# Minibinder mutations against an ERCC4 domain-containing protein

The target is an ERCC4 domain-containing protein from *Staphylothermus marinus*.

Target sequence: MGFCDYIVSVDEYFVGVERKTPSDFANSVIDNRVFNQAYMLSIIFPRSYILIEGFMFEAQAFSNFPRRAYIGALVSLSLKTAPHGQRGSVSIISVETKSDVITFLELLNKQLEEKDFTNL

Starting binder: EEYYVWFSKYNDNIFVVFSPDKNALEKFLNYLKKKPKSKLAKKLIKVFEKADKVDLKKLKKLLQ

In silico complex, binder last:
Amino acid sequence: MGFCDYIVSVDEYFVGVERKTPSDFANSVIDNRVFNQAYMLSIIFPRSYILIEGFMFEAQAFSNFPRRAYIGALVSLSLKTAPHGQRGSVSIISVETKSDVITFLELLNKQLEEKDFTNL
Amino acid sequence: EEYYVWFSKYNDNIFVVFSPDKNALEKFLNYLKKKPKSKLAKKLIKVFEKADKVDLKKLKKLLQ
């Protein structure tokens, strides 16, 4: 239940990562919290991720949130979080396990290092 | 490849900075002070002023 749980950094380029369970994602869609969170990330970071850790069926099981609504929220959020003026990008990505979250952070850092982001 | 990790637990939530730069936390705090003052920026400054440096093995345990 954090808000911007992880920061990945290369050469003063900072990427924010907000981790959510599928149930928390669903609940945050219902109460519009996720859209406010995406906005706040976009103000601080040139690039951010909403990282969903878990499986879509968990939103149905624990939040009574239909698959169509879940997919619709993913589509809607991706359209609304594209780069816009002076705000940073916010991407949505899903991984299955906590170990996958660590792998995501390591690969994100490595791939940022392999690209010249000092002059982005 | 050497990575540095800073960990903070704030109001039962975990927060992590992950970077190959040993000075990343200090640089991140300075960066936040230059951004528009927002609720998130103010929170992240408070969170990471108390952060502990940990290695990746310990981070994996703390996340479990």

All structures and binding outcomes described here come from computation rather than experiment.

## 1. L56F/L63N

In the starting binder's third helix, L56 grazes target E106 and L63 rests on target I102. The double mutant comes out behind in the prediction, with no reliable placement. Losing a hydrophobic partner for I102 may contribute.

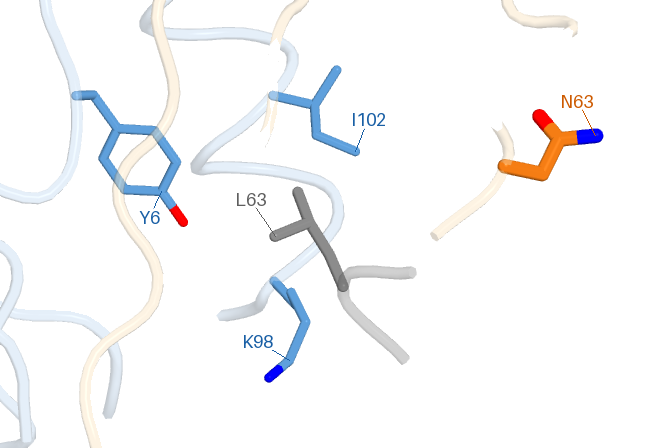
L63N overlaid on the earlier pose near target Y6, K98 and I102, with the old side chain gray, the new one orange and target residues blue. Each close-up shows one of several predicted models, with close polar atoms joined by dashes; a bond that most other predictions lack is treated as absent in the text.

## 2. Y3M/F15Y/S19P

Loop residue Y3 touches target N109; on the second strand, F15 meets target C4 and S19 hydrogen-bonds to target S9. This design also falls behind the start and has no dependable pose. Proline, lacking both a hydroxyl and an amide hydrogen, plausibly disturbs the strand.

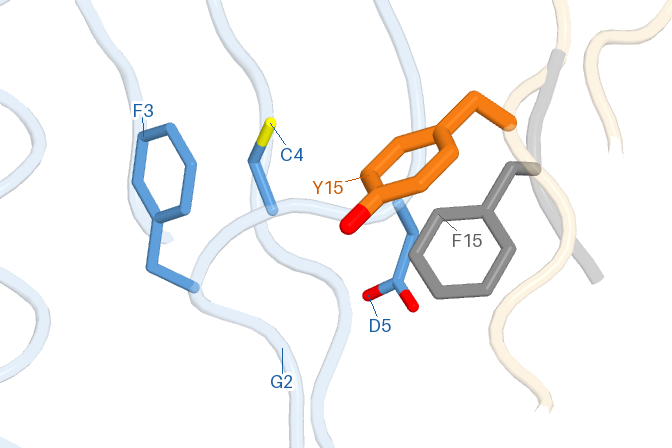
F15Y beside target G2, F3, C4 and D5.

## 3. F18M/A24R/F28I

Binder F18 pairs its backbone with target I7 and S9 and leans on E106 and N109. In the first helix, A24 skims target S9 and F14, while F28 contacts target I7, F14 and F45. The prediction puts this design far behind. Its placement is uncertain; removing two rings while adding a long, charged side chain may spoil the fit.

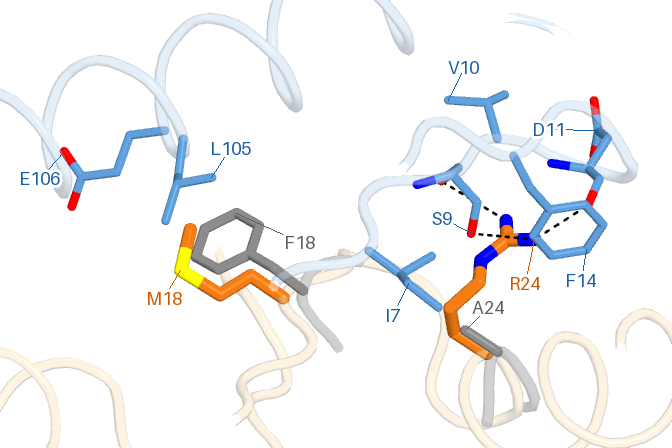
F18M/A24R near target I7, S9, F14 and E106.

## 4. D21R/L40D/L63V

Loop residue D21 has no stable contact, second-helix L40 lies against target F3, M40, L41 and I44, and L63 meets target I102. The design comes out far ahead and replaces the start as the incumbent. R21 forms salt bridges with target D11 and E113, D40 retains target F3 and M40, and V63 makes little contact. Reversing the charge beside two target acids is the likeliest benefit, though no mutation is isolated.

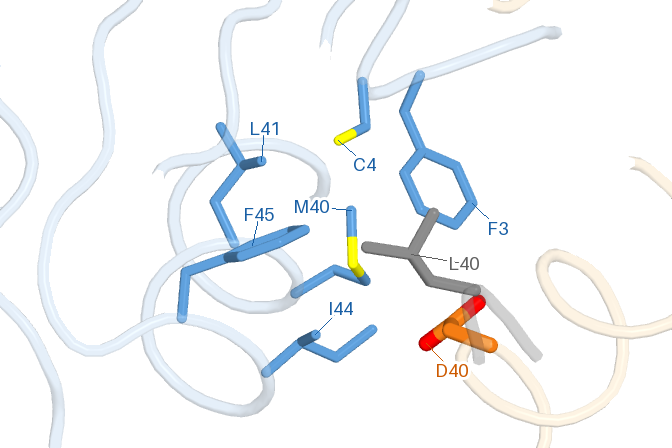
L40D among target F3, M40, L41 and I44.

## 5. F18Y/R21Y/V63I

Binder F18 sits against target L105, E106 and N109, R21 bridges the two acids, and V63 brushes target Y6 and K98. The variant lands behind the incumbent. Y18 preserves the strand pairing and I63 reaches target I102, but Y21 merely rests on target V10 and D11. The lost salt bridges probably outweigh the added packing.

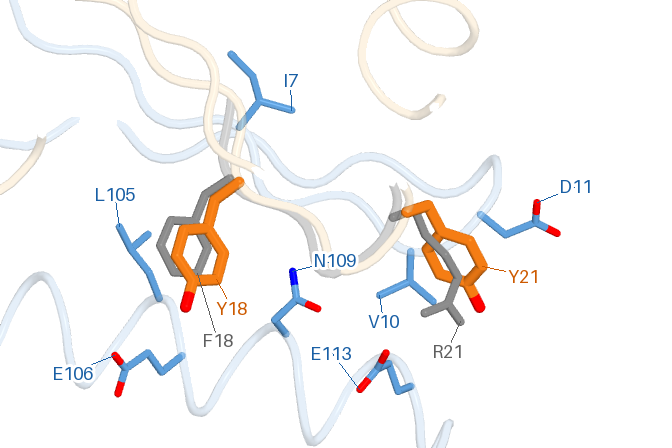
F18Y/R21Y with target V10, D11, N109 and E113.

## 6. V17L

On the second strand, V17 contacts target I7. Leucine comes out ahead in the prediction and is kept. It touches the same residue, while binder S19 gains another hydrogen bond to target S9. The larger aliphatic side chain may seat the strand more snugly.

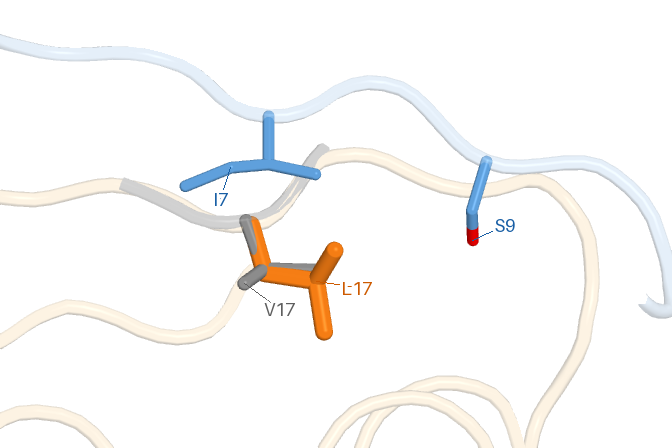
V17L beside target I7 and S9.

## 7. Y10H

Y10, on the binder's first strand, has no lasting target contact. The mutation draws level with the incumbent and is not retained. Histidine finds no partner either, consistent with a position outside the interface.

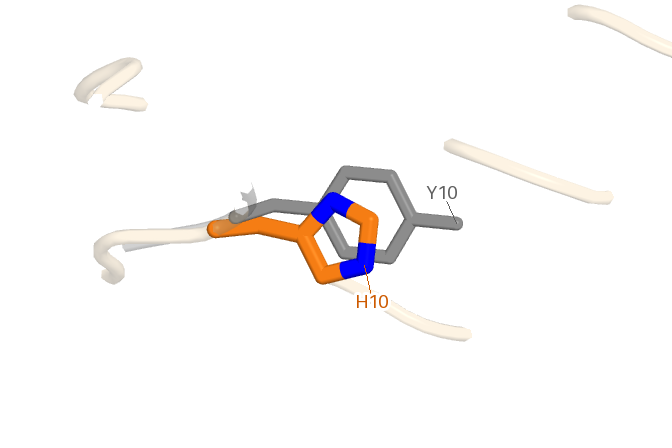
Y10H, with no target residue close enough to draw.

## 8. F18Y/Y31W/K35R

Binder F18 lies on target L105, E106 and N109. First-helix Y31 touches target F14 and hydrogen-bonds to the backbone of target I44, which loop residue K35 also contacts. The result is a tie, so the incumbent stays. Y18 keeps the pairing, R35 still meets I44, and W31 trades the hydrogen bond for wider contact with target F14, I44, F45 and P46. These effects may balance.

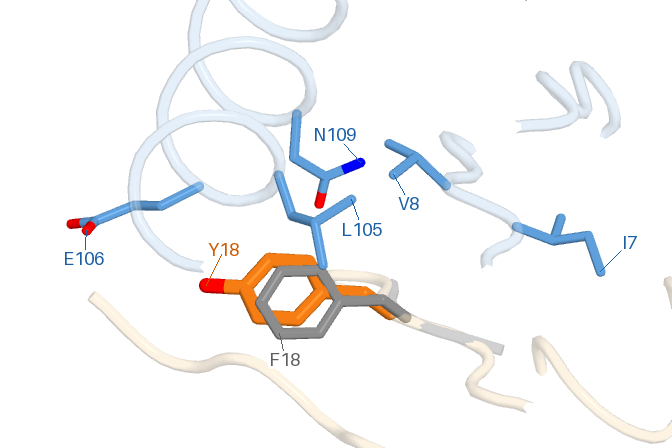
F18Y near target I7, L105, E106 and N109.

## 9. E1T/F28L

Binder E1 sits near the like-charged target E113, and F28 touches target I7, F14 and F45. This pair finishes ahead and is carried forward. T1 only grazes E113, while L28 keeps I7 and F14. Relieved repulsion could explain the gain, although a better-fitting leucine cannot be excluded.

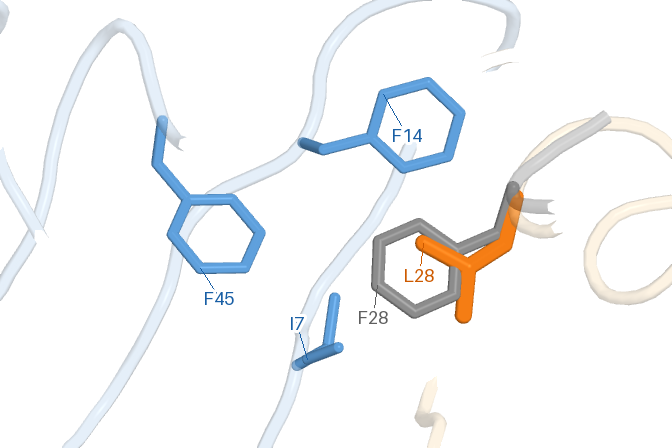
F28L among target I7, F14 and F45.

## 10. F18Y/K27M/L44M

Binder F18 pairs with the target strand, first-helix K27 forms a salt bridge with target E12, and second-helix L44 skims target I44 and F45. The design comes out far behind. Y18 stays paired and M44 adds packing, including on target F3, but M27 touches target D11 with no salt bridge. Since design 8 tolerates F18Y, suspicion falls on the other two mutations, particularly the lost charge.

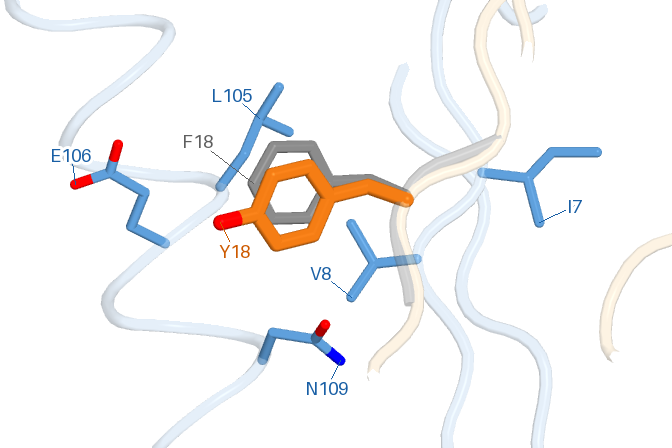
F18Y alongside target I7, V8, L105, E106 and N109.

## 11. S19H/L56A/K60R

Binder S19 hydrogen-bonds to target S9, L56 brushes target I102 and E106, and third-helix K60 rests on I102. In the prediction, the variant trails the incumbent. R60 gains hydrogen bonds to target S99 and T103 and a salt bridge with E106. However, H19 loses the serine's bonds, and A56 and binder Y3 lose their contacts, which apparently costs more.

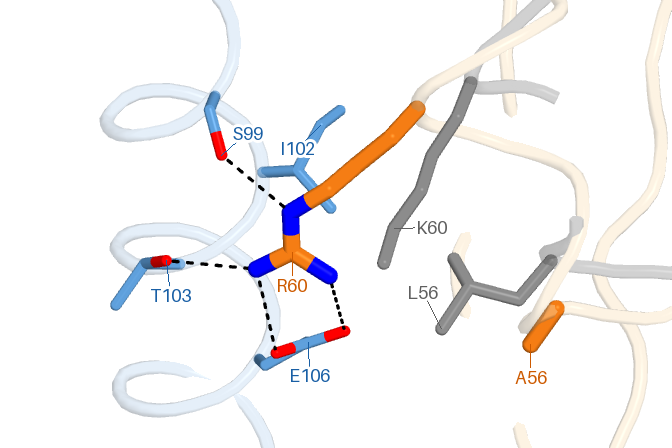
L56A/K60R near target S99, I102, T103 and E106.

## 12. V16Y/F18N

Binder V16 pairs with the backbone of target D5 and I7 and touches Y6; F18 continues that pairing. Replacing both leaves the design far behind, without a trustworthy pose. Tyrosine may crowd target Y6, while asparagine gives up aromatic packing and generally suits strands poorly.

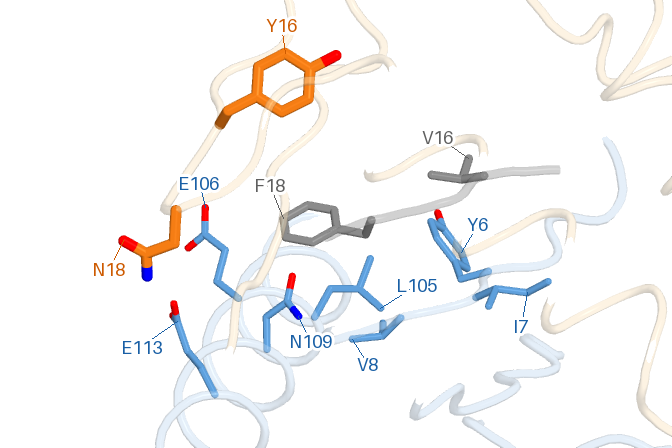
V16Y/F18N overlaid on the earlier pose near target Y6, I7, L105 and N109.

## 13. Y31I/D40W/L44R

Binder Y31 engages target F14 and the I44 backbone, D40 touches target M40, and L44 grazes target I44 and F45. The combination ends far behind. W40 reaches target I44 and F45 and R44 forms a salt bridge with target D5, but I31 lacks the hydrogen bond. Losing that ring, or forcing bulk and charge against a hydrophobic patch, may be responsible.

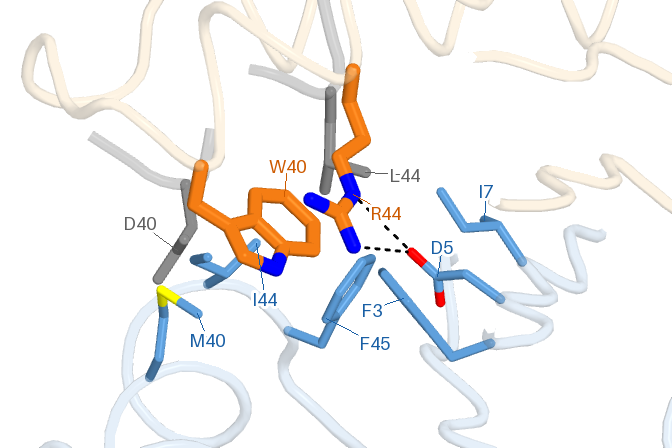
D40W/L44R among target F3, D5, M40, I44 and F45.

## 14. P20S/S38N/K58E

In the binder's loops, P20 rests on target V10 and E113, and S38 skims target I44; third-helix K58 has no persistent contact. The design comes out ahead and becomes the incumbent. S20 hydrogen-bonds to target N109 and E113, N38 settles against target I44, and E58 remains unengaged. Serine's match to its polar neighbours is a plausible but unisolated cause.

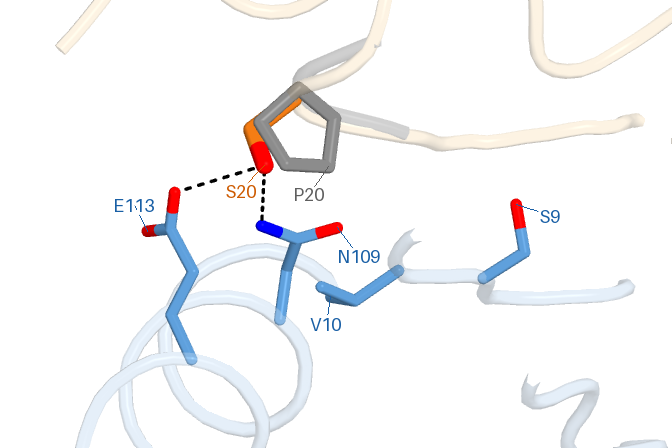
P20S beside target S9, V10, N109 and E113.

## 15. F7A/D12G/K35M

First-strand F7 and loop residue D12 lack stable target contacts, whereas K35 touches target I44. The prediction is essentially unchanged, and the incumbent stands. A7 and G12 remain unengaged and M35 keeps the I44 contact, suggesting that it needs no charge.

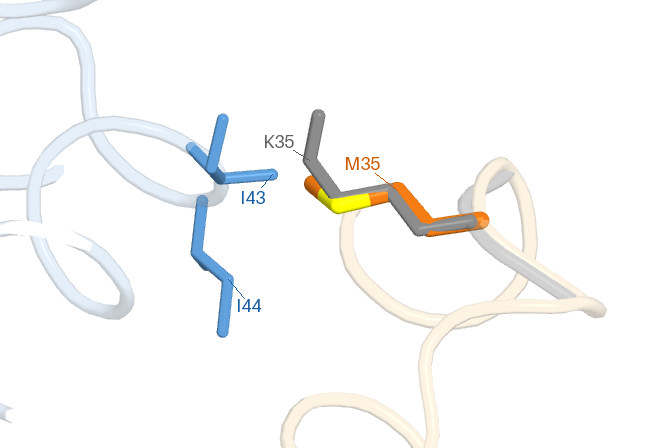
K35M next to target I43 and I44.

## 16. F15I/K35M

Binder F15 lightly touches target F3, C4 and D5, and K35 meets target I44. This design finishes level and is set aside. M35 holds its contact and I15 packs against target M1, C4 and D5, perhaps offset by hydrogen bonds lost at binder N13 and S19.

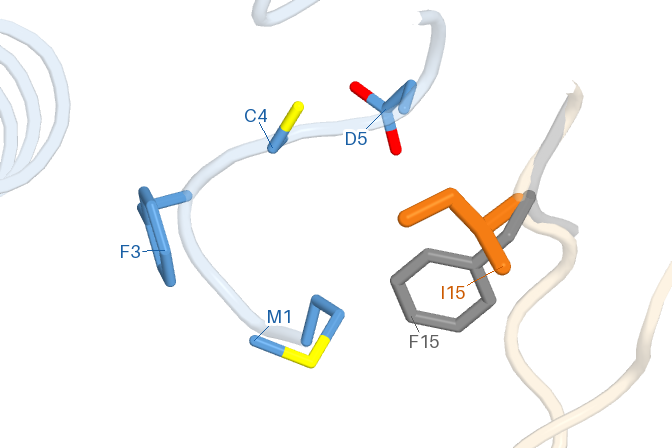
F15I with target M1, F3, C4 and D5.

## 17. Y10H

In the present incumbent, Y10 still has no regular target partner. Histidine again comes out even and is not adopted. It adds no contact, which presumably explains the tie.

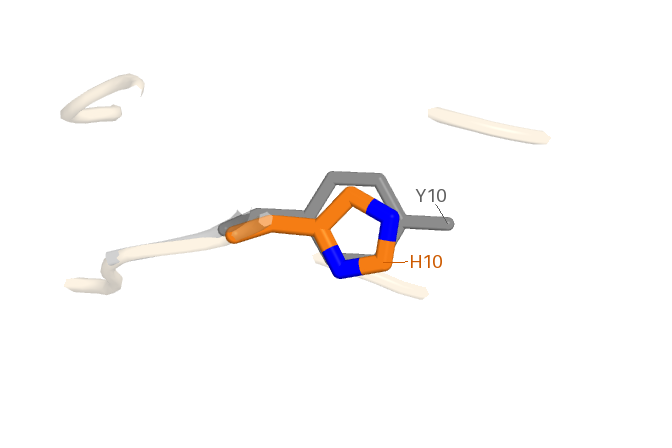
Y10H, with no target residue within drawing range.

## 18. S19D/K27E/Y31F

Binder S19 bonds to target S9, K27 to target E12, and Y31 to the backbone of target I44. The prediction places the variant far behind, and no convincing pose emerges. Two new acids near target D11 and E12 probably cause repulsion, and phenylalanine also lacks tyrosine's hydroxyl.

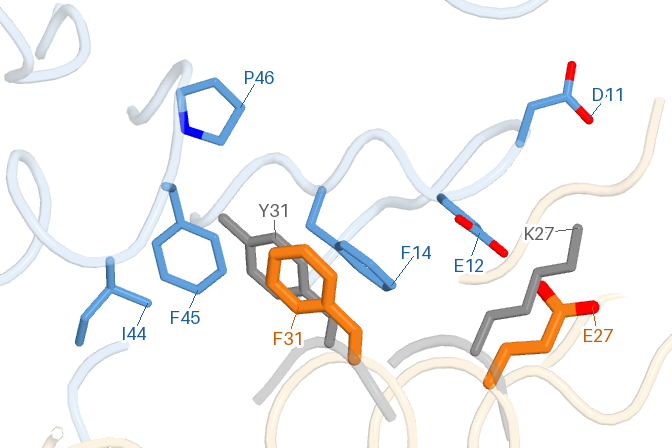
K27E/Y31F near target D11, E12, F14 and I44.

## 19. F18W/Y31H

Binder F18 lies against target L105, E106 and N109, while Y31 engages target F14 and I44. The design is neither ahead nor behind, leaving the incumbent in place. W18 keeps its contacts and reaches target I102 as binder K60 loses it; H31 preserves both packing and hydrogen bond. Both positions seem to accept other rings.

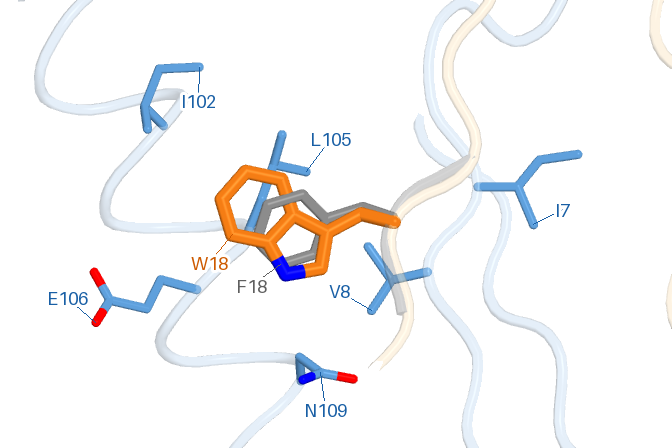
F18W among target I7, I102, L105, E106 and N109.

## The resulting binder

Design 14 is the best overall and comes out far ahead of the start in the prediction, with a confidently modelled interface. It carries E1T/V17L/P20S/D21R/F28L/S38N/L40D/K58E/L63V.

Final binder: TEYYVWFSKYNDNIFVLFSSRKNALEKLLNYLKKKPKNKDAKKLIKVFEKADKVDLKELKKLVQ

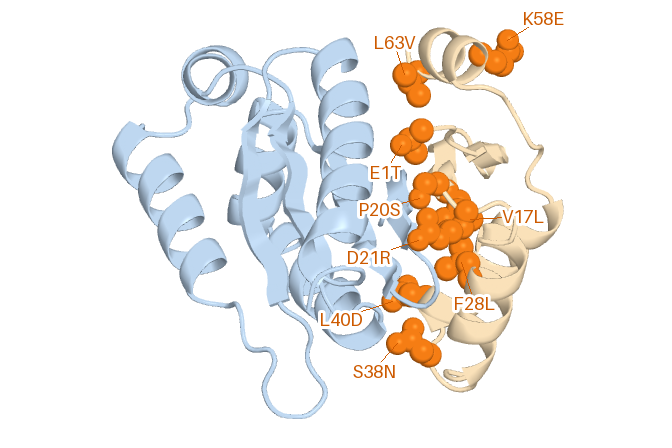
The final complex, with the target pale blue, the binder pale orange and side chains that differ from the start as orange spheres.

## What the target asks of a binder

The predictions favor a binder strand whose positions 16 and 18 pair with the backbone of target D5, I7 and S9. The preferred pattern is valine at 16, leucine at 17, an aromatic ring at 18 and hydrogen-bonding serines at 19 and 20. Only V17L shows its benefit alone; the other preferences are inferred from combinations.

Around this strand, the predictions favor positive charge at binder 21 and 27, facing target D11, E12 and E113, and a neutral residue at binder 1. The target's hydrophobic I7, F14 and I44 are suited by leucine at binder 28 and, at 31, a ring that hydrogen-bonds or packs broadly. Binder positions 7, 10, 12, 15 and 35 appear tolerant.

The changes to avoid appear in designs that fall behind: replacing S19, removing the ring at 18, neutralizing or reversing the positive charges at 21 and 27, and combining bulk at binder 40 with charge at 44. New contacts elsewhere do not rescue these designs in the predictions.